The starting design was a 63-residue helical minibinder that leaned its second and third helices against a thioredoxin from an unclassified Caudoviricetes virus.

Target sequence: MMKLNDKNFHRALKSQRLVVMFSAAWAGPCNLVRPTYDEASEGLKDKAVFAEFDVDDNPSIPETYGVRALPTFILFEGGVPVTVKAGAIPAEAIKEMVDPPAPTKGKKAKR

Starting binder sequence: GPMTAEEVIRKFERRLRRARTQEERRELAKEFRRSVPENGEPAGFTEEDQRDLYELYMRIMRP

Computed backbone of the complex, before any changes:
Amino acid sequence: MMKLNDKNFHRALKSQRLVVMFSAAWAGPCNLVRPTYDEASEGLKDKAVFAEFDVDDNPSIPETYGVRALPTFILFEGGVPVTVKAGAIPAEAIKEMVDPPAPTKGKKAKR
Amino acid sequence: GPMTAEEVIRKFERRLRRARTQEERRELAKEFRRSVPENGEPAGFTEEDQRDLYELYMRIMRP
């Protein structure tokens, strides 16, 4: 698991696909989800680089990206945030960030 | 006994309003980081409580 701070965050954004968990040690939900996140990252290494950003290191980067709760997971593609999930989400939700299901057909309402 | 999320929030909001220097804010942030685990154990606060605690903490951390 790559550990990010203000000194390496922008270099990490050069990855084609980067998932960042914004977290803090004092936030209980972060501690609950971290084993799940670590395990998902191992199984999904071919899909993205996985990292963790401790908000105690720098408040400006989380604010720049609109983080309003911990944990918050952001998928960056080419340095651009494309998916945001907040809370102690299950492993399936983490997997779906980097490997989303195919769009469903026929969801259009007749009008 | 342990404080509720609401009591933690009120305590730290009052102290933030009284803080005059960055040093006071840094000390308040350190105390916050100790107090939240001591009062709320990992799963004890609601999602709304966790959002409110985070937003307060970021106000303390902001210069």

The structures and the direction of every change in binding came from computation, and no measurement confirmed them.

From the binder's helix 2, Phe32, Arg33, Val36 and Pro37 gathered around Trp26 in a target loop. Along helix 3, Tyr54 lay against the target's Val67 to Leu70 stretch, Tyr57 hydrogen-bonded to its Asp56, and Met58 and Met61 met its Pro59. Just beyond, binder Arg62 formed a salt bridge with target Glu63. Each design was built on and compared with the reference, meaning the best design so far.

The first design was F32W/E55H/Y57F. Phe32 and Tyr57 had both touched target Trp26, with Tyr57 also bonded to Asp56, while Glu55 in helix 3 grazed target Arg68. Predicted binding was far weaker. The binder could no longer be placed reliably, and the loss could not be assigned to any one substitution.

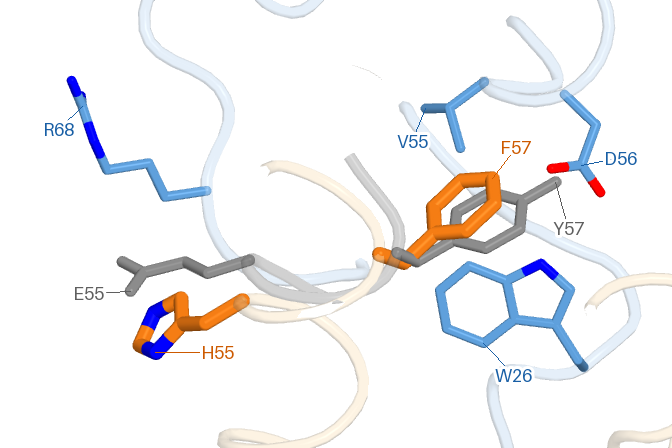
Y57F and E55H are shown near target Trp26, Asp56 and Arg68, with old side chains gray, new ones orange and target residues blue. Only one of the repeated predictions is pictured each time, with dashes for its possible hydrogen bonds; the text follows the consensus of the predictions, so the two can differ.

Y57F alone removed the hydroxyl from the ring lying against target Trp26 and Asp56. The predicted effect was negative. Phe57 kept both neighbours but lost the hydrogen bond, and target Asp56 gained a salt bridge to binder Arg33 while losing touch with binder Met61. The hydroxyl probably secured this patch in a way the new salt bridge could not replace.

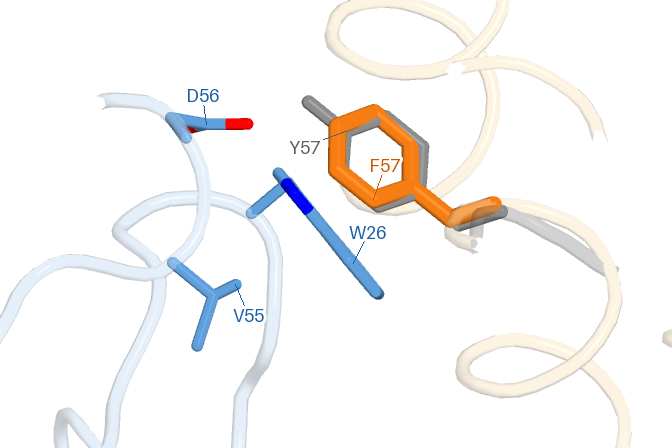
Y57F is shown beside target Trp26, Val55 and Asp56.

P42G/Y57L/M58K changed the same tyrosine, a loop proline that met target Gly28 and Leu32, and a methionine resting on target Pro59 and Glu63. The predicted effect was strongly negative, and no dependable binding mode emerged. A looser loop, a missing aromatic ring and a new charge at a packing position could each have contributed.

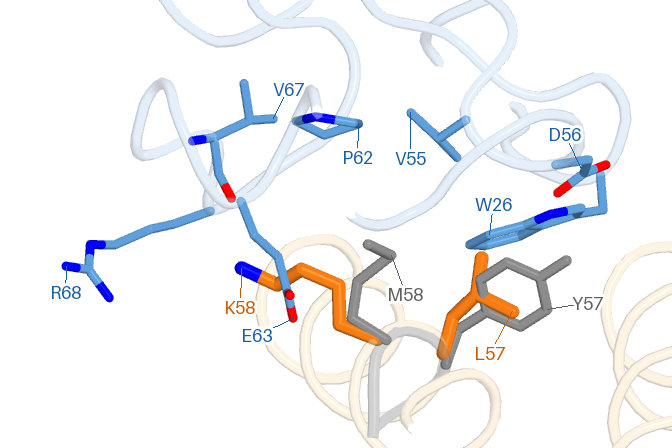
Y57L and M58K are laid onto the earlier design's pose, near target Trp26, Asp56 and Glu63.

In F32L/R33M/R51F, two of the residues around target Trp26 were replaced, together with Arg51 of helix 3, which skimmed target Arg68. Predicted binding became much weaker, leaving the arrangement of the complex uncertain. Disruption of the cradle around the tryptophan was plausible, though the substitutions were not separated.

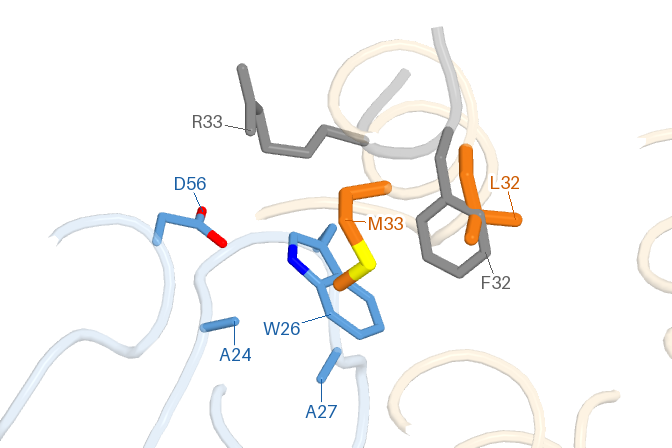
R33M and F32L are overlaid on the earlier design's pose, with target Ala24, Trp26, Ala27 and Asp56.

R33E/A43I/E55L involved Arg33 against target Trp26, a loop alanine with no lasting contact, and Glu55 at the fringe of target Arg68. The predicted effect was large and negative. There was no trustworthy pose to inspect, but a glutamate at position 33 may have been repelled by the target's nearby Asp56.

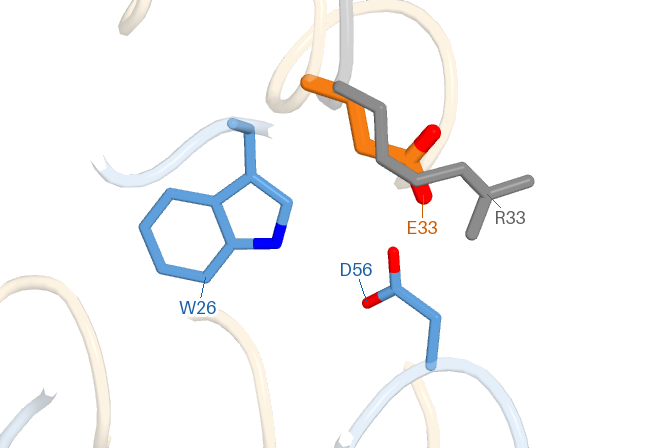
R33E is shown with target Trp26 and Asp56.

S35A replaced a helix 2 serine that had no steady partner on the target. Predicted binding was stronger, and this design became the reference. Ala35 made no regular contact either, so the interface did not explain the gain. Alanine favors helices more than serine does and may have steadied the segment facing target Trp26.

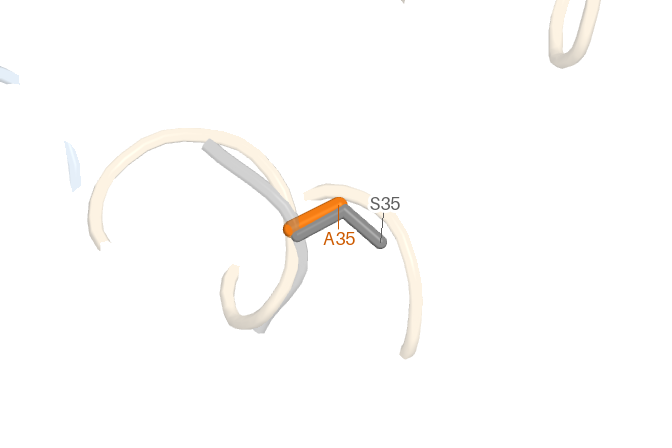
S35A is shown, with no target residue close enough to draw.

P37I/D49E/Q50Y was built on that background. Pro37 had touched target Trp26, while in helix 3 Asp49 had no regular contact and Gln50 met target Pro29. The predicted effect was positive, and all three substitutions joined S35A in the reference. Ile37 stayed against Trp26, Glu49 remained unengaged, and Tyr50 spread across target Ala27, Gly28 and Pro29. Binder Tyr54 now reached Trp26 as well. A flat ring suits a surface of small residues and exposed backbone, so Tyr50 was a likely contributor, although its share could not be isolated.

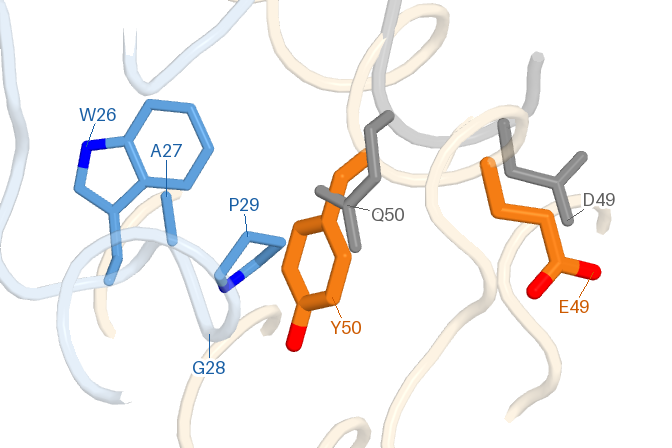
Q50Y and D49E are shown with target Trp26, Ala27, Gly28 and Pro29.

E23A removed a helix 2 charge that lay away from the interface. Predicted binding was essentially unchanged, so the reference stood. The alanine was likewise out of contact, which probably explained the indifference.

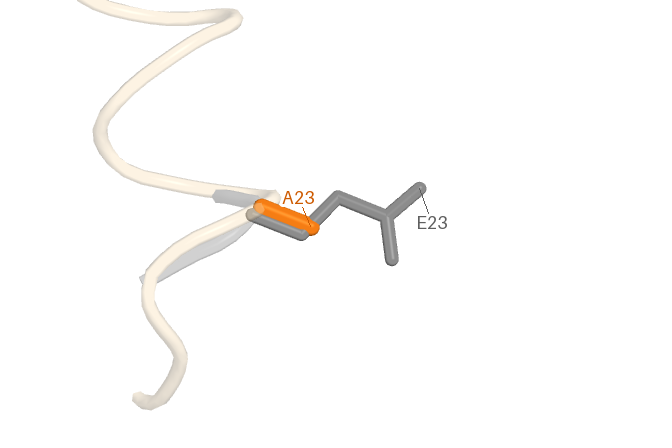
E23A is shown, with no target residue within drawing range.

R18A trimmed a helix 1 arginine that did not engage the target. The predicted effect was neutral, and the substitution was not kept. Ala18 found no partner, and evidently adding alanine to a helix was not enough in itself to help.

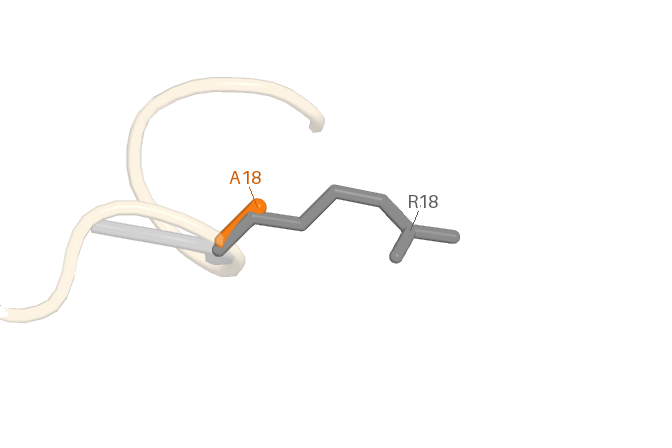
R18A is shown, with no target residue near enough to include.

F32I/R51Q/Y54R altered Phe32 beside target Trp26, Arg51, now resting on target Ala69, and Tyr54, which spanned target Trp26 and Val67 to Leu70 and hydrogen-bonded to the Val67 backbone. Far weaker binding was predicted, with no well-defined complex. Exchanging so central a ring for a flexible, charged chain was a likely cause, though the other substitutions may have added to it.

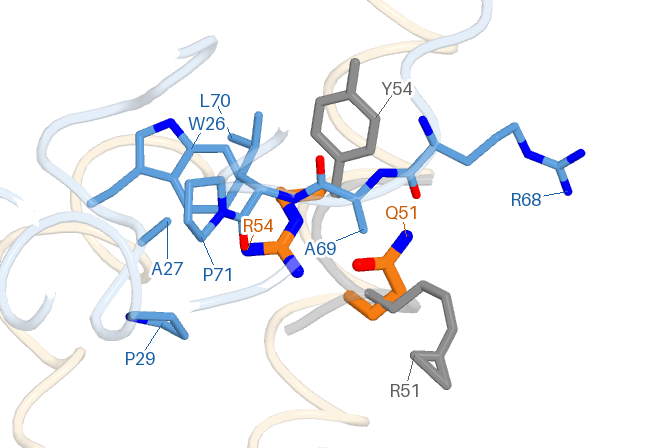
Y54R and R51Q are placed on the earlier design's pose, near target Trp26, Arg68, Ala69 and Leu70.

E55S shortened a glutamate that, in this reference, formed a salt bridge with target Arg68. Predicted binding stayed about level, and the reference was retained. Ser55 had no persistent contact, suggesting that the bridge was worth little, as is common for ion pairs exposed to water.

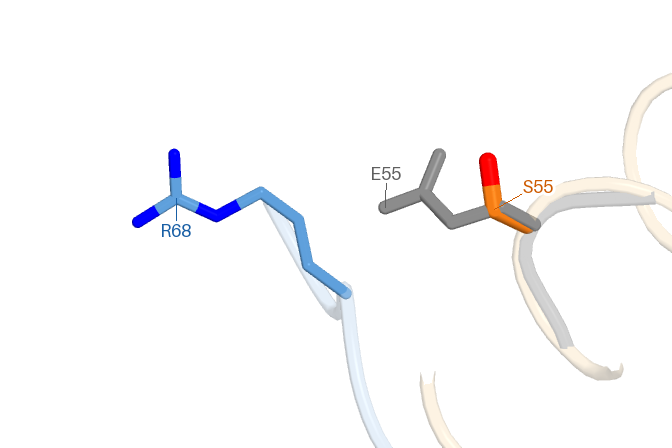
E55S is shown beside target Arg68.

Y54F/I60M/M61R changed the tyrosine bonded to the target's Val67 backbone, the unengaged Ile60, and Met61, which lay over target Asp56 and Pro59. The net predicted effect was neutral, and none was carried forward. Phe54 lost the hydrogen bond but kept the ring's contacts and added target Val55. Met60 stayed clear, while Arg61 kept its neighbours and bonded to the Asp56 backbone. Either the hydroxyl mattered little or the new interactions made up for it.

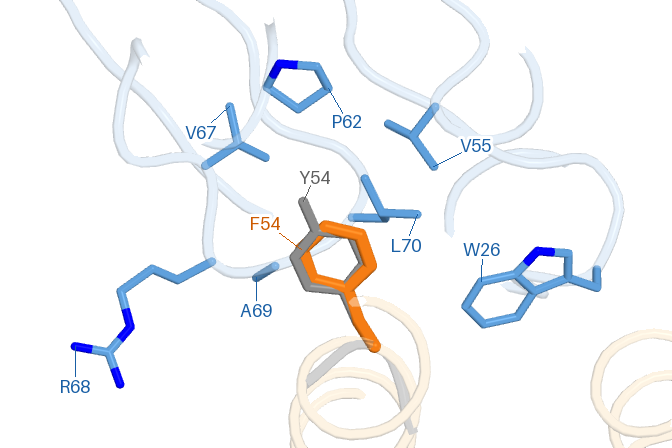
Y54F is shown among target Trp26, Val55 and Val67 to Leu70.

T46S/Y54F/M61R paired the same two interface substitutions with one at a loop threonine that lacked a steady contact. Predicted binding again matched the reference, which stayed in place. Ser46 was unengaged, Arg61 repeated its backbone bond, and Phe54 held the ring's original contacts without adding Val55. The ring seemed the important part of position 54, although Y54F was never tried without M61R.

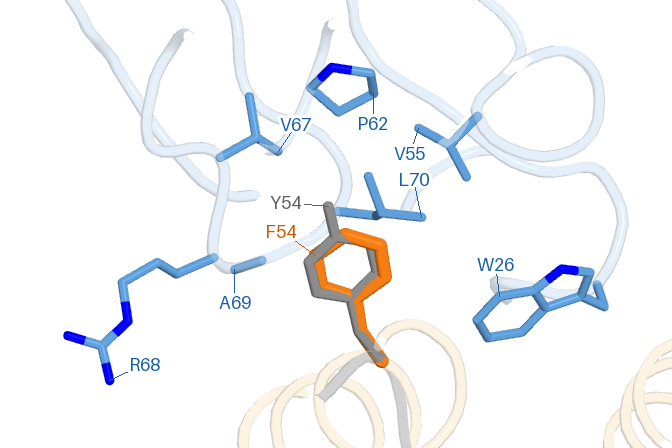
Y54F is shown with target Trp26, Pro62 and Val67 to Leu70.

P63K replaced the binder's C-terminal proline, which had no stable hold on the target. There was no appreciable change in predicted binding, and proline was retained. The lysine found no steady partner either, perhaps because the chain end was mobile.

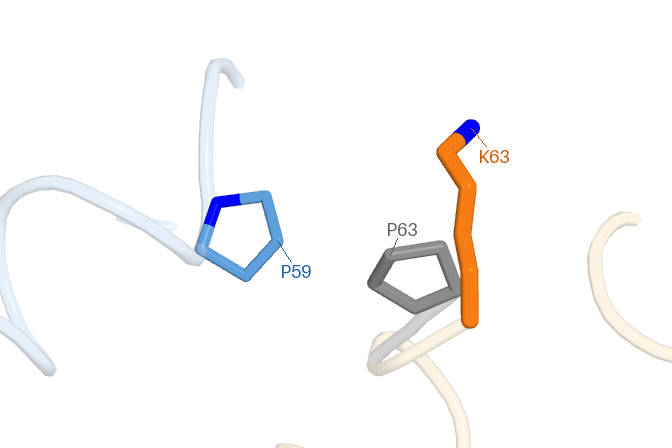
P63K is shown near target Pro59.

R33K/E55D/R62T changed Arg33 against target Trp26 and the two residues salt-bridged to target Arg68 and Glu63. Binding was predicted to be weaker. Lys33 kept the tryptophan contact and paired with target Asp56, but Asp55 scarcely reached Arg68, Thr62 met target Pro59 instead of Glu63, and binder Met61 lost Asp56. Since E55S had given up the Arg68 bridge harmlessly, positions 62 and 33 were the likelier sources of the loss.

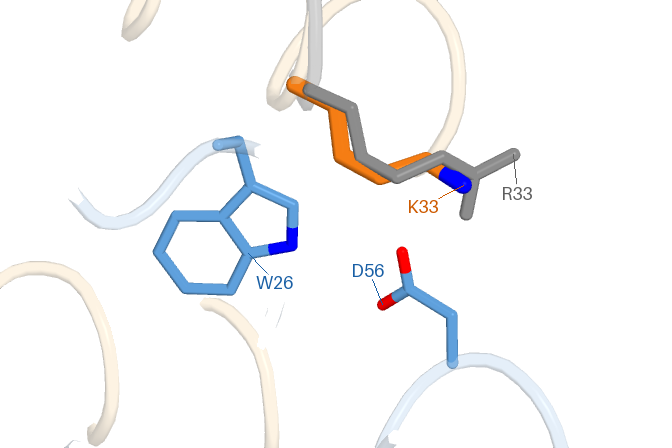
R33K is shown beside target Trp26 and Asp56.

E47A cut back a helix 3 glutamate that only brushed target Gly87 and Ala88. Its predicted effect was negligible, and it was not adopted. Ala47 gave up that faint contact, which had apparently contributed little.

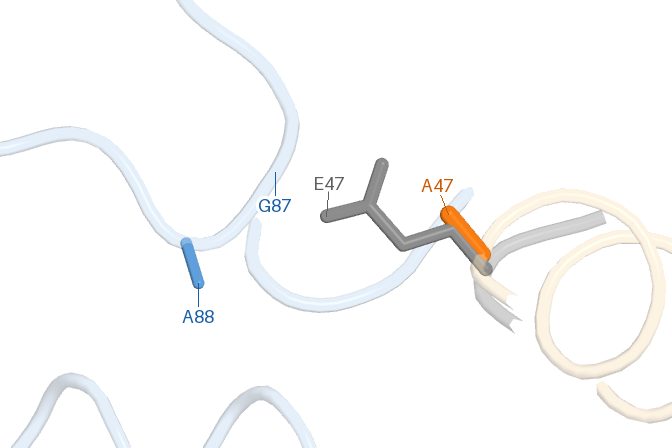
E47A is shown with target Gly87 and Ala88.

R33Y/Y54N/M58F replaced Arg33 at target Trp26, Tyr54 along target Val67 to Leu70, and Met58 over target Pro59, Pro62 and Glu63. The predicted effect was severely negative, and the binder's position could not be established. Asparagine was probably too small and polar to stand in for the ring, and the two new aromatics may have crowded their sites.

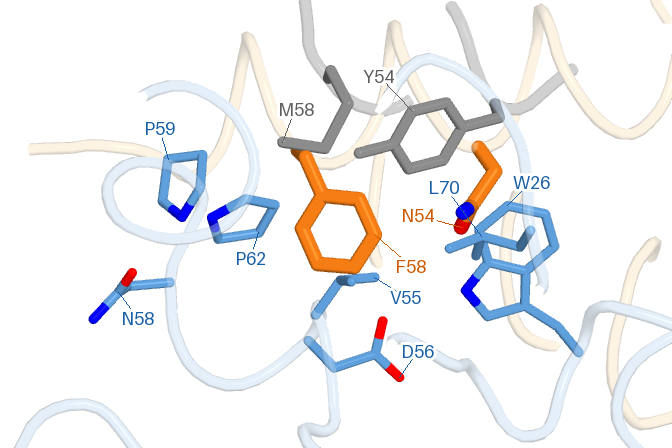
Y54N and M58F are superimposed on the earlier design's pose, near target Trp26, Pro59, Pro62 and Leu70.

The best design overall carried S35A/P37I/D49E/Q50Y. Its predicted binding was far stronger than that of the starting design, and its interface was modelled with confidence.

Final binder sequence: GPMTAEEVIRKFERRLRRARTQEERRELAKEFRRAVIENGEPAGFTEEEYRDLYELYMRIMRP

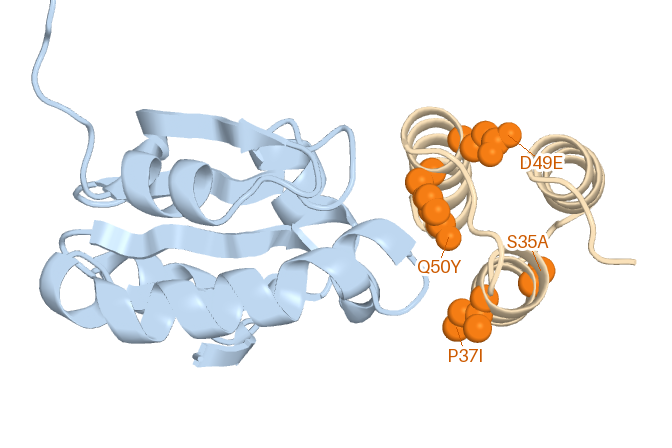
The whole final complex is shown with the target pale blue, the binder pale orange and the side chains that differ from the start as orange spheres.

The predictions favored a binder that enclosed target Trp26, using Phe32, Arg33, Val36 and Ile37 from helix 2 and Tyr54 and Tyr57 from helix 3. Position 57 preferred tyrosine, whose hydroxyl reached target Asp56. Position 54 appeared to need an aromatic ring against the target's Val67 to Leu70 loop, with phenylalanine tolerated alongside Arg61. Alanine was favored at 35, as was Tyr50 over target Ala27 to Pro29 in company with Ile37 and Glu49. Long side chains at 58 and 61 covered target Pro59, and Arg62 paired with target Glu63.

Binder positions 18, 23, 47, 55 and 63 each accepted a single substitution with little predicted consequence. The predictions argued against removing the Tyr57 hydroxyl, and against combinations that stripped the ring from 54 or 57 or replaced Phe32, Arg33, Met58 or Arg62, though those four were never changed alone. A new salt bridge to target Asp56 did not rescue either design in which it appeared.